Client: The target is a bacterial cupin domain-containing protein, with this sequence: METASGKGTLKGYVLDLAAIATIQPHAIVSRILLEGERGNVTLFAFDEGERLSEHSAPFDVLVQILDGKMEVRLKDVVHVLSGGEALVMPAAIPHALKALKATKMILTMIRS

The starting antibody Fv, numbered sequentially along each chain, is: VH: EVQLVESGGGLVQPGRSLRLSCTTSGFTFDNYLMSWFRQAPGKGLEWVGFILDESHGYTAEYAAFVKGRFTISRDDSRSIAYLQMTSLKPEDTAVYYCSRLSYSTTAYDYWGQGTLVTVSS VL: DILMTQTPLSLSVTPGQPASISCKSSQSVSYNGLYNGLYWYLQKPGQSPQLLIYEVSNRFSGVPERFSGSGSGTDFTLKIRRVEAEDVGVYYCMQMYILPPTFGQGTKVEIK

Co-folded model of the target and the binder:
Amino acid sequence: METASGKGTLKGYVLDLAAIATIQPHAIVSRILLEGERGNVTLFAFDEGERLSEHSAPFDVLVQILDGKMEVRLKDVVHVLSGGEALVMPAAIPHALKALKATKMILTMIRS
Amino acid sequence: EVQLVESGGGLVQPGRSLRLSCTTSGFTFDNYLMSWFRQAPGKGLEWVGFILDESHGYTAEYAAFVKGRFTISRDDSRSIAYLQMTSLKPEDTAVYYCSRLSYSTTAYDYWGQGTLVTVSS
Amino acid sequence: DILMTQTPLSLSVTPGQPASISCKSSQSVSYNGLYNGLYWYLQKPGQSPQLLIYEVSNRFSGVPERFSGSGSGTDFTLKIRRVEAEDVGVYYCMQMYILPPTFGQGTKVEIK
């Protein structure tokens, strides 16, 4: 599934996270909230059933679920996260994500 | 100066074992994911496996072609990574390299000079 | 596994002339601007690989400005604006997005 990515937001303004990225049918929509040389913070909106296929990154990734229900697979272990929950996906370990319900999440990548 | 030096290569018969060492200096070894790669004579590069640092529980991952024959370990107190190879096959003949993963460049930025392993009857 | 295909496999260049090397992956190795898992290495005769370019287009420390990388998705290019004698060797692209990391077959660059 290819994601649609939006430009970042203006600094110094209050962000209404519920309004920035809207759940779209059969799609994953994203909006970069903050981006720098060493990382980014991105808001995602997954329609129910949408997924990111297994991949890895050479740095830790923080997943924070704002609302909805997300299945996070880390190699052979499955975690199910609801709103208010978070998980650090370890560097280099394969991971996959699947929205069990329409889900909004924040993904934080830090190249430390 | 960042240095990685592989050692322990040599000529071995099929079915035997060999342990390679990657001795490092010039950086804080404890903080780095360490990988082994190999290059058969006249061929391209292949990833063998990696071992993560202590904060990730020293988790290791391996290429499918090693199928439980190779084990990667590390000794943080001595800044050494190891590749334990067992049940060696002629197709394991290669120069073996170690490298570190830099989380900032997201790349294997420095490599050792390599050590040759020849598996032949 | 992701297959990385380099073209050409061999390149003979007059000193001072440009060189261009293509790398194509069997599936995307870039995650929509958030992480670009494509790297370039040079292996000079008798030496170990050395990093040139990380995440598609970023030159590693000490790499001359004549080297540049570009591309996205499945198509990537390494360019050398003016080839010098010290640039001879085998160039490899590598992906580190889907485990296992995989390399292209290499492109041998020679001076004629």

Consultant: All structures and outcomes here are model-based predictions, with no experimental test behind them.

Client: Using H: and L: for the antibody's heavy and light chains and no prefix for the target, what about H:Phe50Leu with L:Asn32Gln? H:Phe50 rests on Ala92, while L:Asn32 grazes Ala4, Ser5 and Ser30.

Consultant: Predicted affinity is much lower. No reliable binding pose emerges, so there are no new contacts to inspect, and either substitution could be responsible.

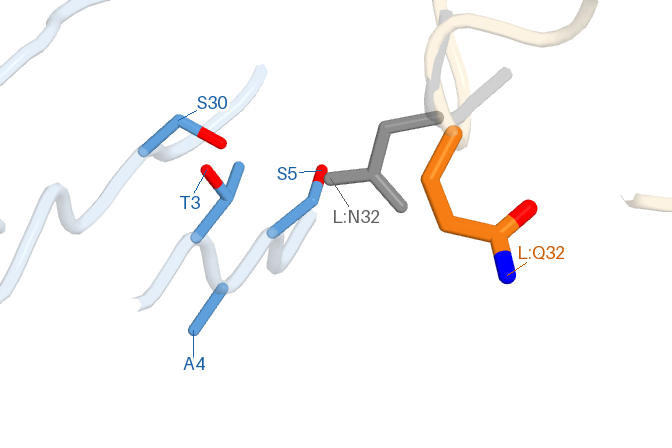
L:Asn32Gln near Ala4, Ser5 and Ser30, with the old side chain gray, the new one orange and target residues blue. These views use one predicted model apiece and draw its polar contacts as dashes; a bond that most other predictions lack is treated as absent in the text.

Client: Consider L:Tyr35Ser, L:Tyr97Pro and L:Leu99Phe. L:Tyr35 covers Ala57, Pro58 and Phe59, L:Tyr97 meets His55 and shares a backbone hydrogen bond with Ser56, and L:Leu99 touches Pro94.

Consultant: This is predicted to be very damaging, and the complex is left uncertain. Serine gives up a broad ring and proline cannot donate a backbone hydrogen bond, either of which might matter.

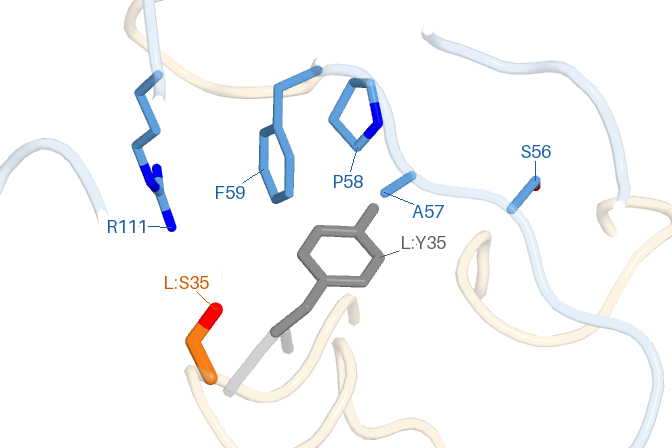
L:Tyr35Ser beside Ala57, Pro58 and Phe59.

Client: And H:Phe50Val with H:Thr106Phe? The first site contacts Ala92, and the second, in CDR-H3, contacts Pro58, Phe59 and Arg111.

Consultant: The pair is expected to reduce affinity sharply. Without a dependable pose, a gap at H:50 and crowding at H:106 are only possibilities.

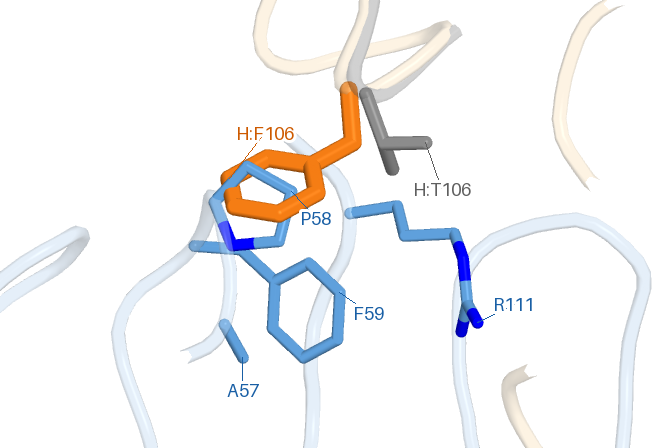
H:Thr106Phe laid onto the reference pose, near Pro58, Phe59 and Arg111.

Client: What about H:Tyr103Trp, H:Thr106Met and L:Leu99Asn? H:Tyr103 lies against Ala91, H:Thr106 against Pro58, Phe59 and Arg111, and L:Leu99 against Pro94.

Consultant: Predicted affinity falls a long way, and the variant finds no clear placement. Two larger CDR-H3 side chains may fit poorly, though asparagine also weakens a nonpolar contact.

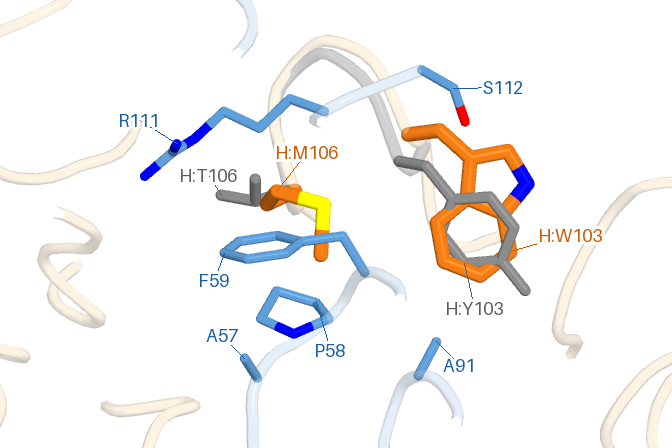
H:Tyr103Trp and H:Thr106Met overlaid on the reference pose, near Pro58, Phe59, Ala91 and Arg111.

Client: Suppose H:Phe50Leu, at the Ala92 contact, joins L:Tyr35Trp, at the contact with Ala57, Pro58 and Phe59.

Consultant: That is also predicted to be highly damaging, with no trustworthy pose. Each variant lacking the H:50 ring has fared badly, which suggests it matters, but each has carried another substitution too.

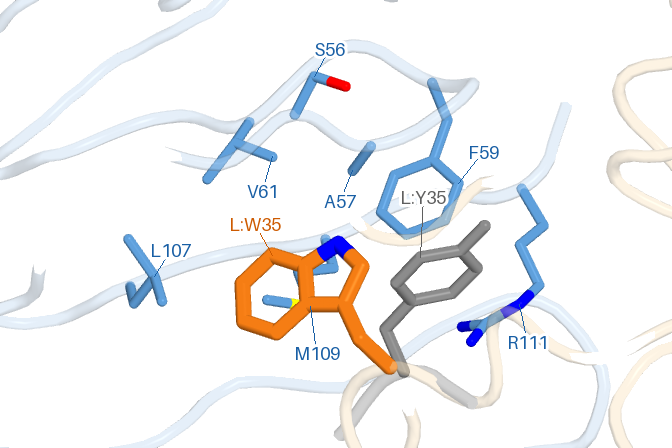
L:Tyr35Trp superimposed on the reference pose, near Ala57, Phe59 and Arg111.

Client: How about H:Leu52Ile and L:Tyr39Asp? H:Leu52 leans on Ile93, and L:Tyr39 only brushes Pro58.

Consultant: Predicted affinity is lower, and the binding mode is unresolved. Isoleucine is a conservative swap, so I suspect the charge replacing an aromatic ring, but this variant cannot separate them.

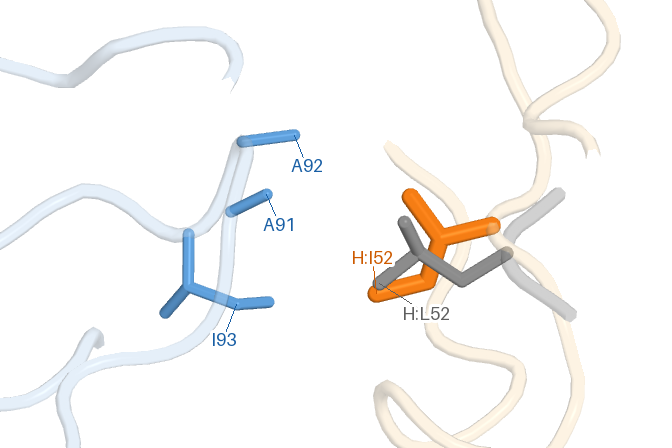
H:Leu52Ile beside Ala91, Ala92 and Ile93.

Client: Take H:Tyr103Phe, L:Tyr35Val and L:Glu55Asp. The tyrosines contact Ala91 and the Ala57 to Phe59 loop, respectively, and L:Glu55 forms a salt bridge with Arg111.

Consultant: These are expected to reduce affinity greatly, again without a credible pose. Valine may cover too little of the loop, or the shorter aspartate may fall short of Arg111.

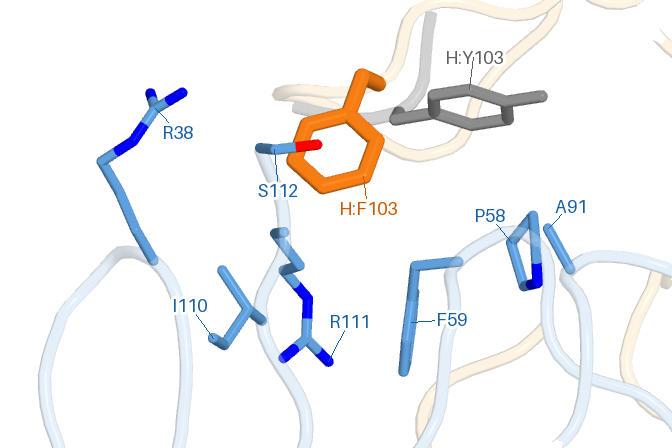
H:Tyr103Phe placed on the reference pose, near Pro58, Ala91 and Arg111.

Client: What of H:Ser104Leu with L:Tyr97Leu? H:Ser104 skims Arg38, Arg111 and Ser112, while L:Tyr97 has its His55 contact and backbone bond to Ser56.

Consultant: The pair is expected to enhance affinity and becomes the reference. H:Leu104 settles against Arg38, and L:Leu97 keeps both interactions, so these need no ring. L:Tyr31 gains contact with His55 and a hydrogen bond to His95, although it leaves Leu52 and L:Leu34 loses a backbone bond to Arg111. A better fit around the histidines may contribute, but neither substitution is isolated.

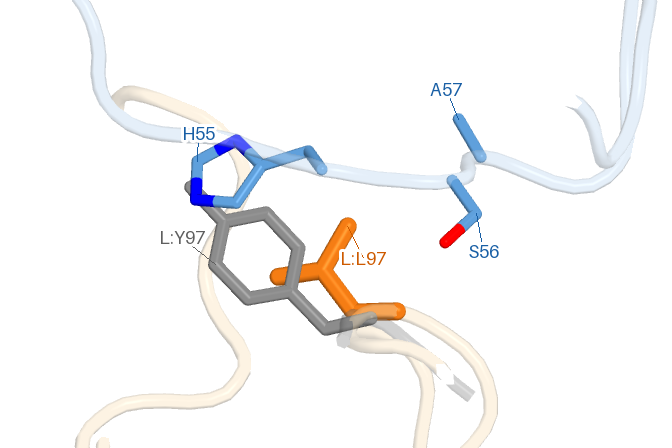
L:Tyr97Leu beside His55, Ser56 and Ala57.

Client: What happens with H:Tyr103Asn, L:Tyr31Arg and L:Glu55Thr? H:Tyr103 touches Ala91, L:Tyr31 touches His55 and Met109 and hydrogen-bonds to His95, and L:Glu55 pairs with Arg111.

Consultant: Predicted affinity is far lower, and the model settles on no convincing complex. Two rings and the salt-bridging acid go at once, so the cause cannot be narrowed down.

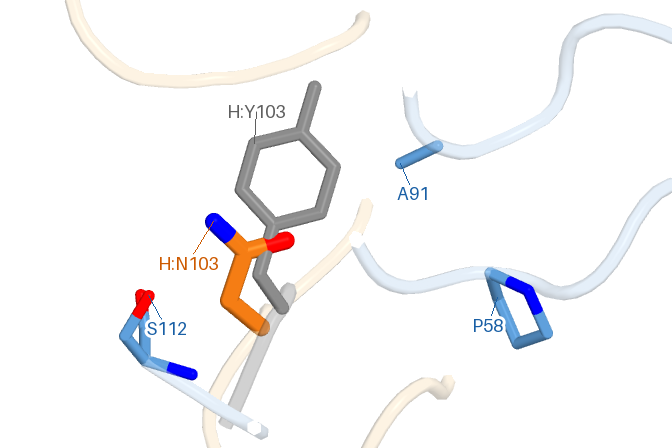
H:Tyr103Asn mapped onto the reference pose, near Pro58, Ala91 and Ser112.

Client: And H:Leu104Arg with L:Leu34Tyr? H:Leu104 contacts Arg38, and L:Leu34 sits on the strand residues Ile32, Thr42, Phe44 and Met109.

Consultant: This is predicted to be tolerated, with about the same affinity, so the reference stays. H:Arg104 touches Ser112 instead. L:Tyr34 reaches Leu52, Phe59, Leu107 and Met109 and hydrogen-bonds to His55 and His95, while L:Tyr31 loses its hold on His95 and Met109. The new tyrosine seems to take over its neighbor's role, trading one set of contacts for another.

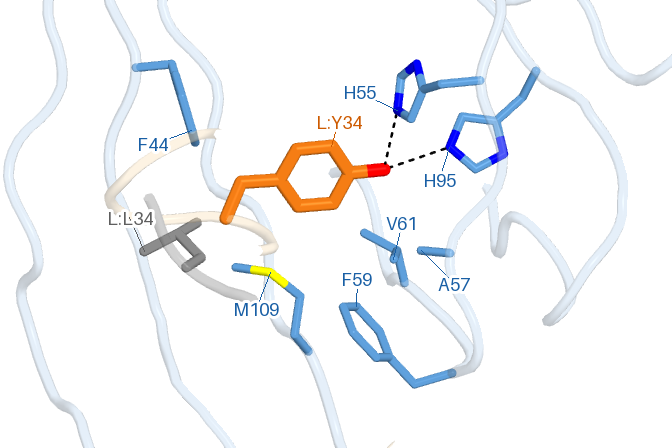
L:Leu34Tyr among Phe44, His55, Phe59, His95 and Met109.

Client: What does L:Asn32Leu do alone? In the current reference, this CDR-L1 asparagine makes only glancing contact with Phe44 and Leu52.

Consultant: It is predicted to be advantageous and is carried forward. Leucine packs against both residues, and L:Tyr31 picks up Leu52 and Ala57, though some heavy-chain contacts with Pro58, Phe59 and Lys75 lapse. A nonpolar side chain probably suits this greasy patch better than an amide, which prefers water.

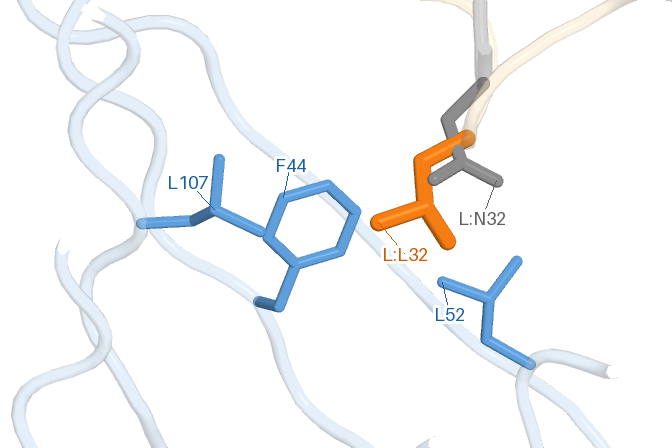
L:Asn32Leu beside Phe44, Leu52 and Leu107.

Client: And L:Leu34Thr, where the leucine spans Ile32, Thr42, Phe44 and Met109?

Consultant: Here predicted affinity is lower. Threonine keeps Thr42 and Met109 but no longer reaches Ile32 or Phe44. Since tyrosine was accommodated earlier, the position appears to need a sizable, largely hydrophobic side chain.

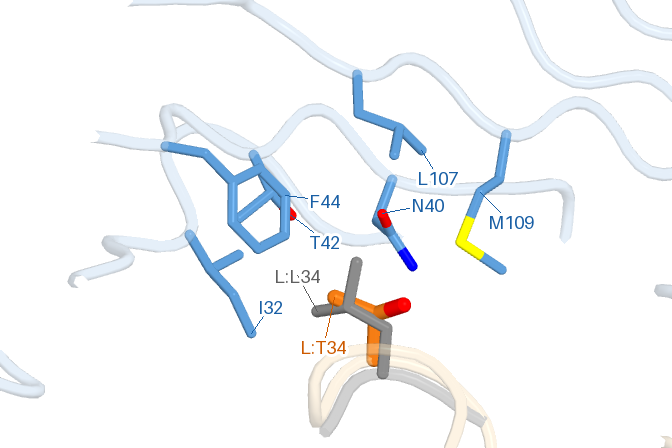
L:Leu34Thr facing Ile32, Thr42, Phe44 and Met109.

Client: Consider H:Leu104Ser, L:Ile98Val and L:Pro101Tyr. H:Leu104 rests on Arg38, L:Ile98 grazes Glu54 and His55, and L:Pro101 has no persistent target contact.

Consultant: Together they are expected to enhance affinity, and all three enter the reference. The restored H:Ser104 and the new L:Val98 make only faint contact, whereas L:Tyr101 hydrogen-bonds to both the backbone and side chain of Ser56. The heavy framework also gains a backbone bond from H:Ala60 to Lys75, and H:Glu61 packs against Lys75 and Pro94. The tyrosine's reach and hydroxyl offer a plausible explanation, though its effect is not isolated.

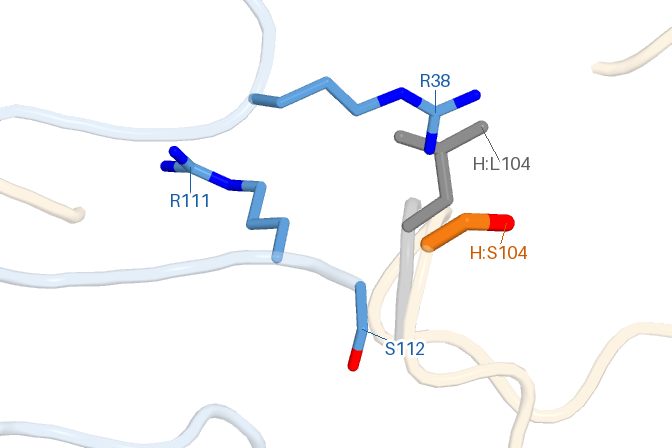
H:Leu104Ser near Arg38, Arg111 and Ser112.

Client: What about L:Leu32Glu, L:Tyr39Asp and L:Leu97Ile? L:Leu32 covers Phe44 and Leu52, L:Tyr39 brushes Pro58, and L:Leu97 engages His55 and the Ser56 backbone.

Consultant: The combination is predicted to be severely damaging. L:Ile97 preserves both interactions, L:Asp39 loses touch with the target, and L:Glu32 still lies against Phe44 and Leu52. Burying a charge on that nonpolar patch is probably costly, although L:Tyr39Asp also appeared in an earlier unfavorable variant.

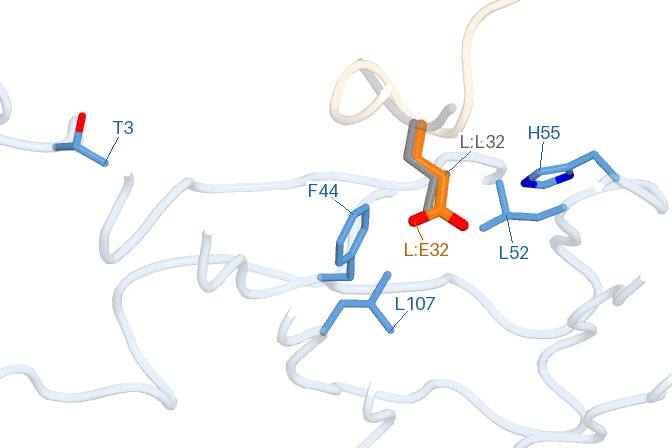
L:Leu32Glu near Phe44, Leu52, His55 and Leu107.

Client: And L:Leu32Gly by itself, at the same contact with Phe44 and Leu52?

Consultant: Predicted affinity is much lower. Glycine makes no lasting contact, and L:Tyr31 loses Leu52 and Val61. The leucine likely both covers the patch and steadies its neighbor, while glycine may also loosen the loop.

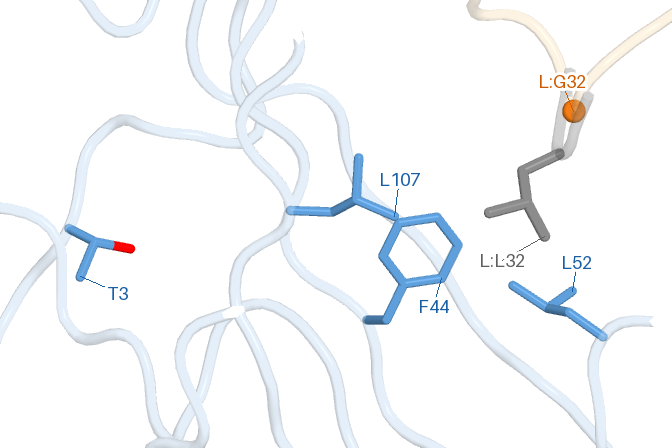
L:Leu32Gly near Phe44, Leu52 and Leu107.

Client: Take L:Tyr31Gly, L:Leu97Phe and L:Leu99Ile. L:Tyr31 now nestles among Leu52, His55, Phe59, Val61 and His95, hydrogen-bonding to His95. L:Leu97 holds His55 and the Ser56 backbone, and L:Leu99 touches Ser56.

Consultant: This variant is expected to reduce affinity. L:Phe97 keeps its interactions and L:Ile99 shifts to Pro94, but L:Gly31 leaves the pocket and several framework contacts with Lys75 and Pro94 disappear. Losing the well-buried tyrosine is the likeliest cause.

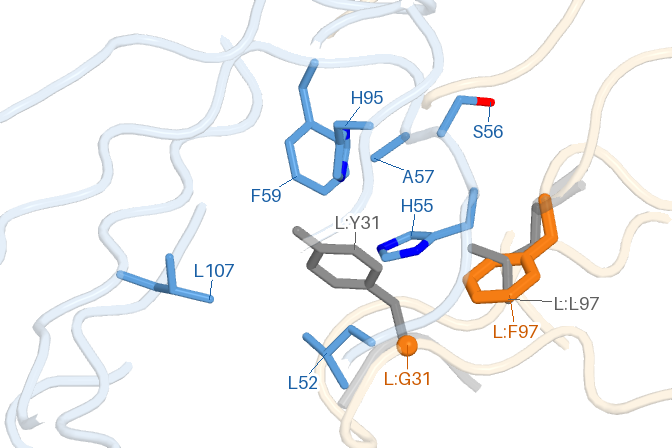
L:Tyr31Gly and L:Leu97Phe near Leu52, His55, Ser56, Phe59 and His95.

Client: How do H:Phe50Tyr and H:Ser104Pro fare? H:Phe50 sits on Ala92, and H:Ser104 just skims Arg38, Arg111 and Ser112.

Consultant: Predicted affinity is essentially unchanged, so neither is kept. H:Tyr50 stays on Ala92 and adds a hydrogen bond to its backbone, H:Pro104 meets Glu37 and Arg38, and H:Tyr103 gains Pro58 and Arg111. Lost framework contacts with Lys75 and Pro94 may offset those gains.

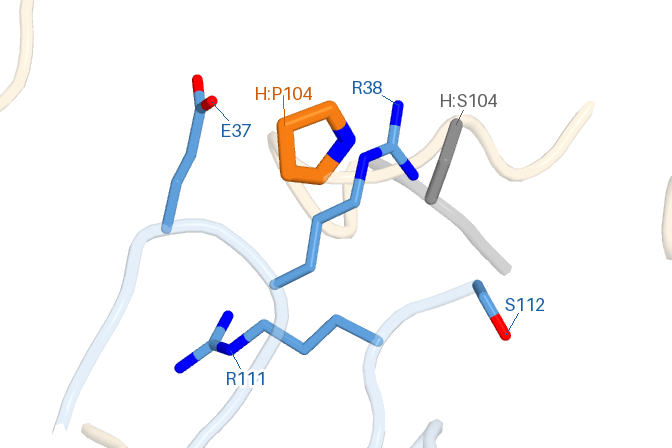
H:Ser104Pro near Glu37, Arg38, Arg111 and Ser112.

Client: Which design comes out best overall?

Consultant: The one carrying L:Asn32Leu, L:Tyr97Leu, L:Ile98Val and L:Pro101Tyr, with the heavy chain back at its starting sequence. Its predicted affinity is much higher than at the start, and its interface is modelled with confidence. Its sequence is: VH: EVQLVESGGGLVQPGRSLRLSCTTSGFTFDNYLMSWFRQAPGKGLEWVGFILDESHGYTAEYAAFVKGRFTISRDDSRSIAYLQMTSLKPEDTAVYYCSRLSYSTTAYDYWGQGTLVTVSS VL: DILMTQTPLSLSVTPGQPASISCKSSQSVSYLGLYNGLYWYLQKPGQSPQLLIYEVSNRFSGVPERFSGSGSGTDFTLKIRRVEAEDVGVYYCMQMLVLPYTFGQGTKVEIK

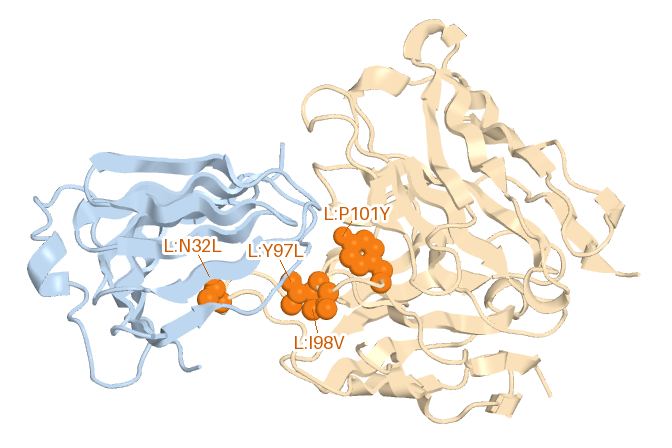
The final complex, with the target pale blue, the binder pale orange and side chains that differ from the start as orange spheres.

Client: So what does this target want from a binder?

Consultant: The predictions favor a CDR-L1 that fills the hydrophobic surface of the target's strands. That means leucine at L:32 against Phe44 and Leu52, a bulky residue such as leucine at L:34 over Ile32, Phe44 and Met109, and tyrosine at L:31 reaching His95. In CDR-L3, they favor leucine at L:97, keeping the backbone bond to Ser56, and tyrosine at L:101 bonding to the same serine, though both arrived alongside other substitutions.

On less direct evidence, they favor retaining a ring at H:50 against Ala92, L:Tyr35 and H:Thr106 against Pro58, and H:Tyr103 against Ala91, along with the salt bridges from L:Glu55 to Arg111 and H:Glu61 to Lys75. H:104 appears permissive. The clearest things to avoid are glycine at L:32 and a small polar residue at L:34, and probably also an acid at L:32 or L:39 or loss of the L:31 ring.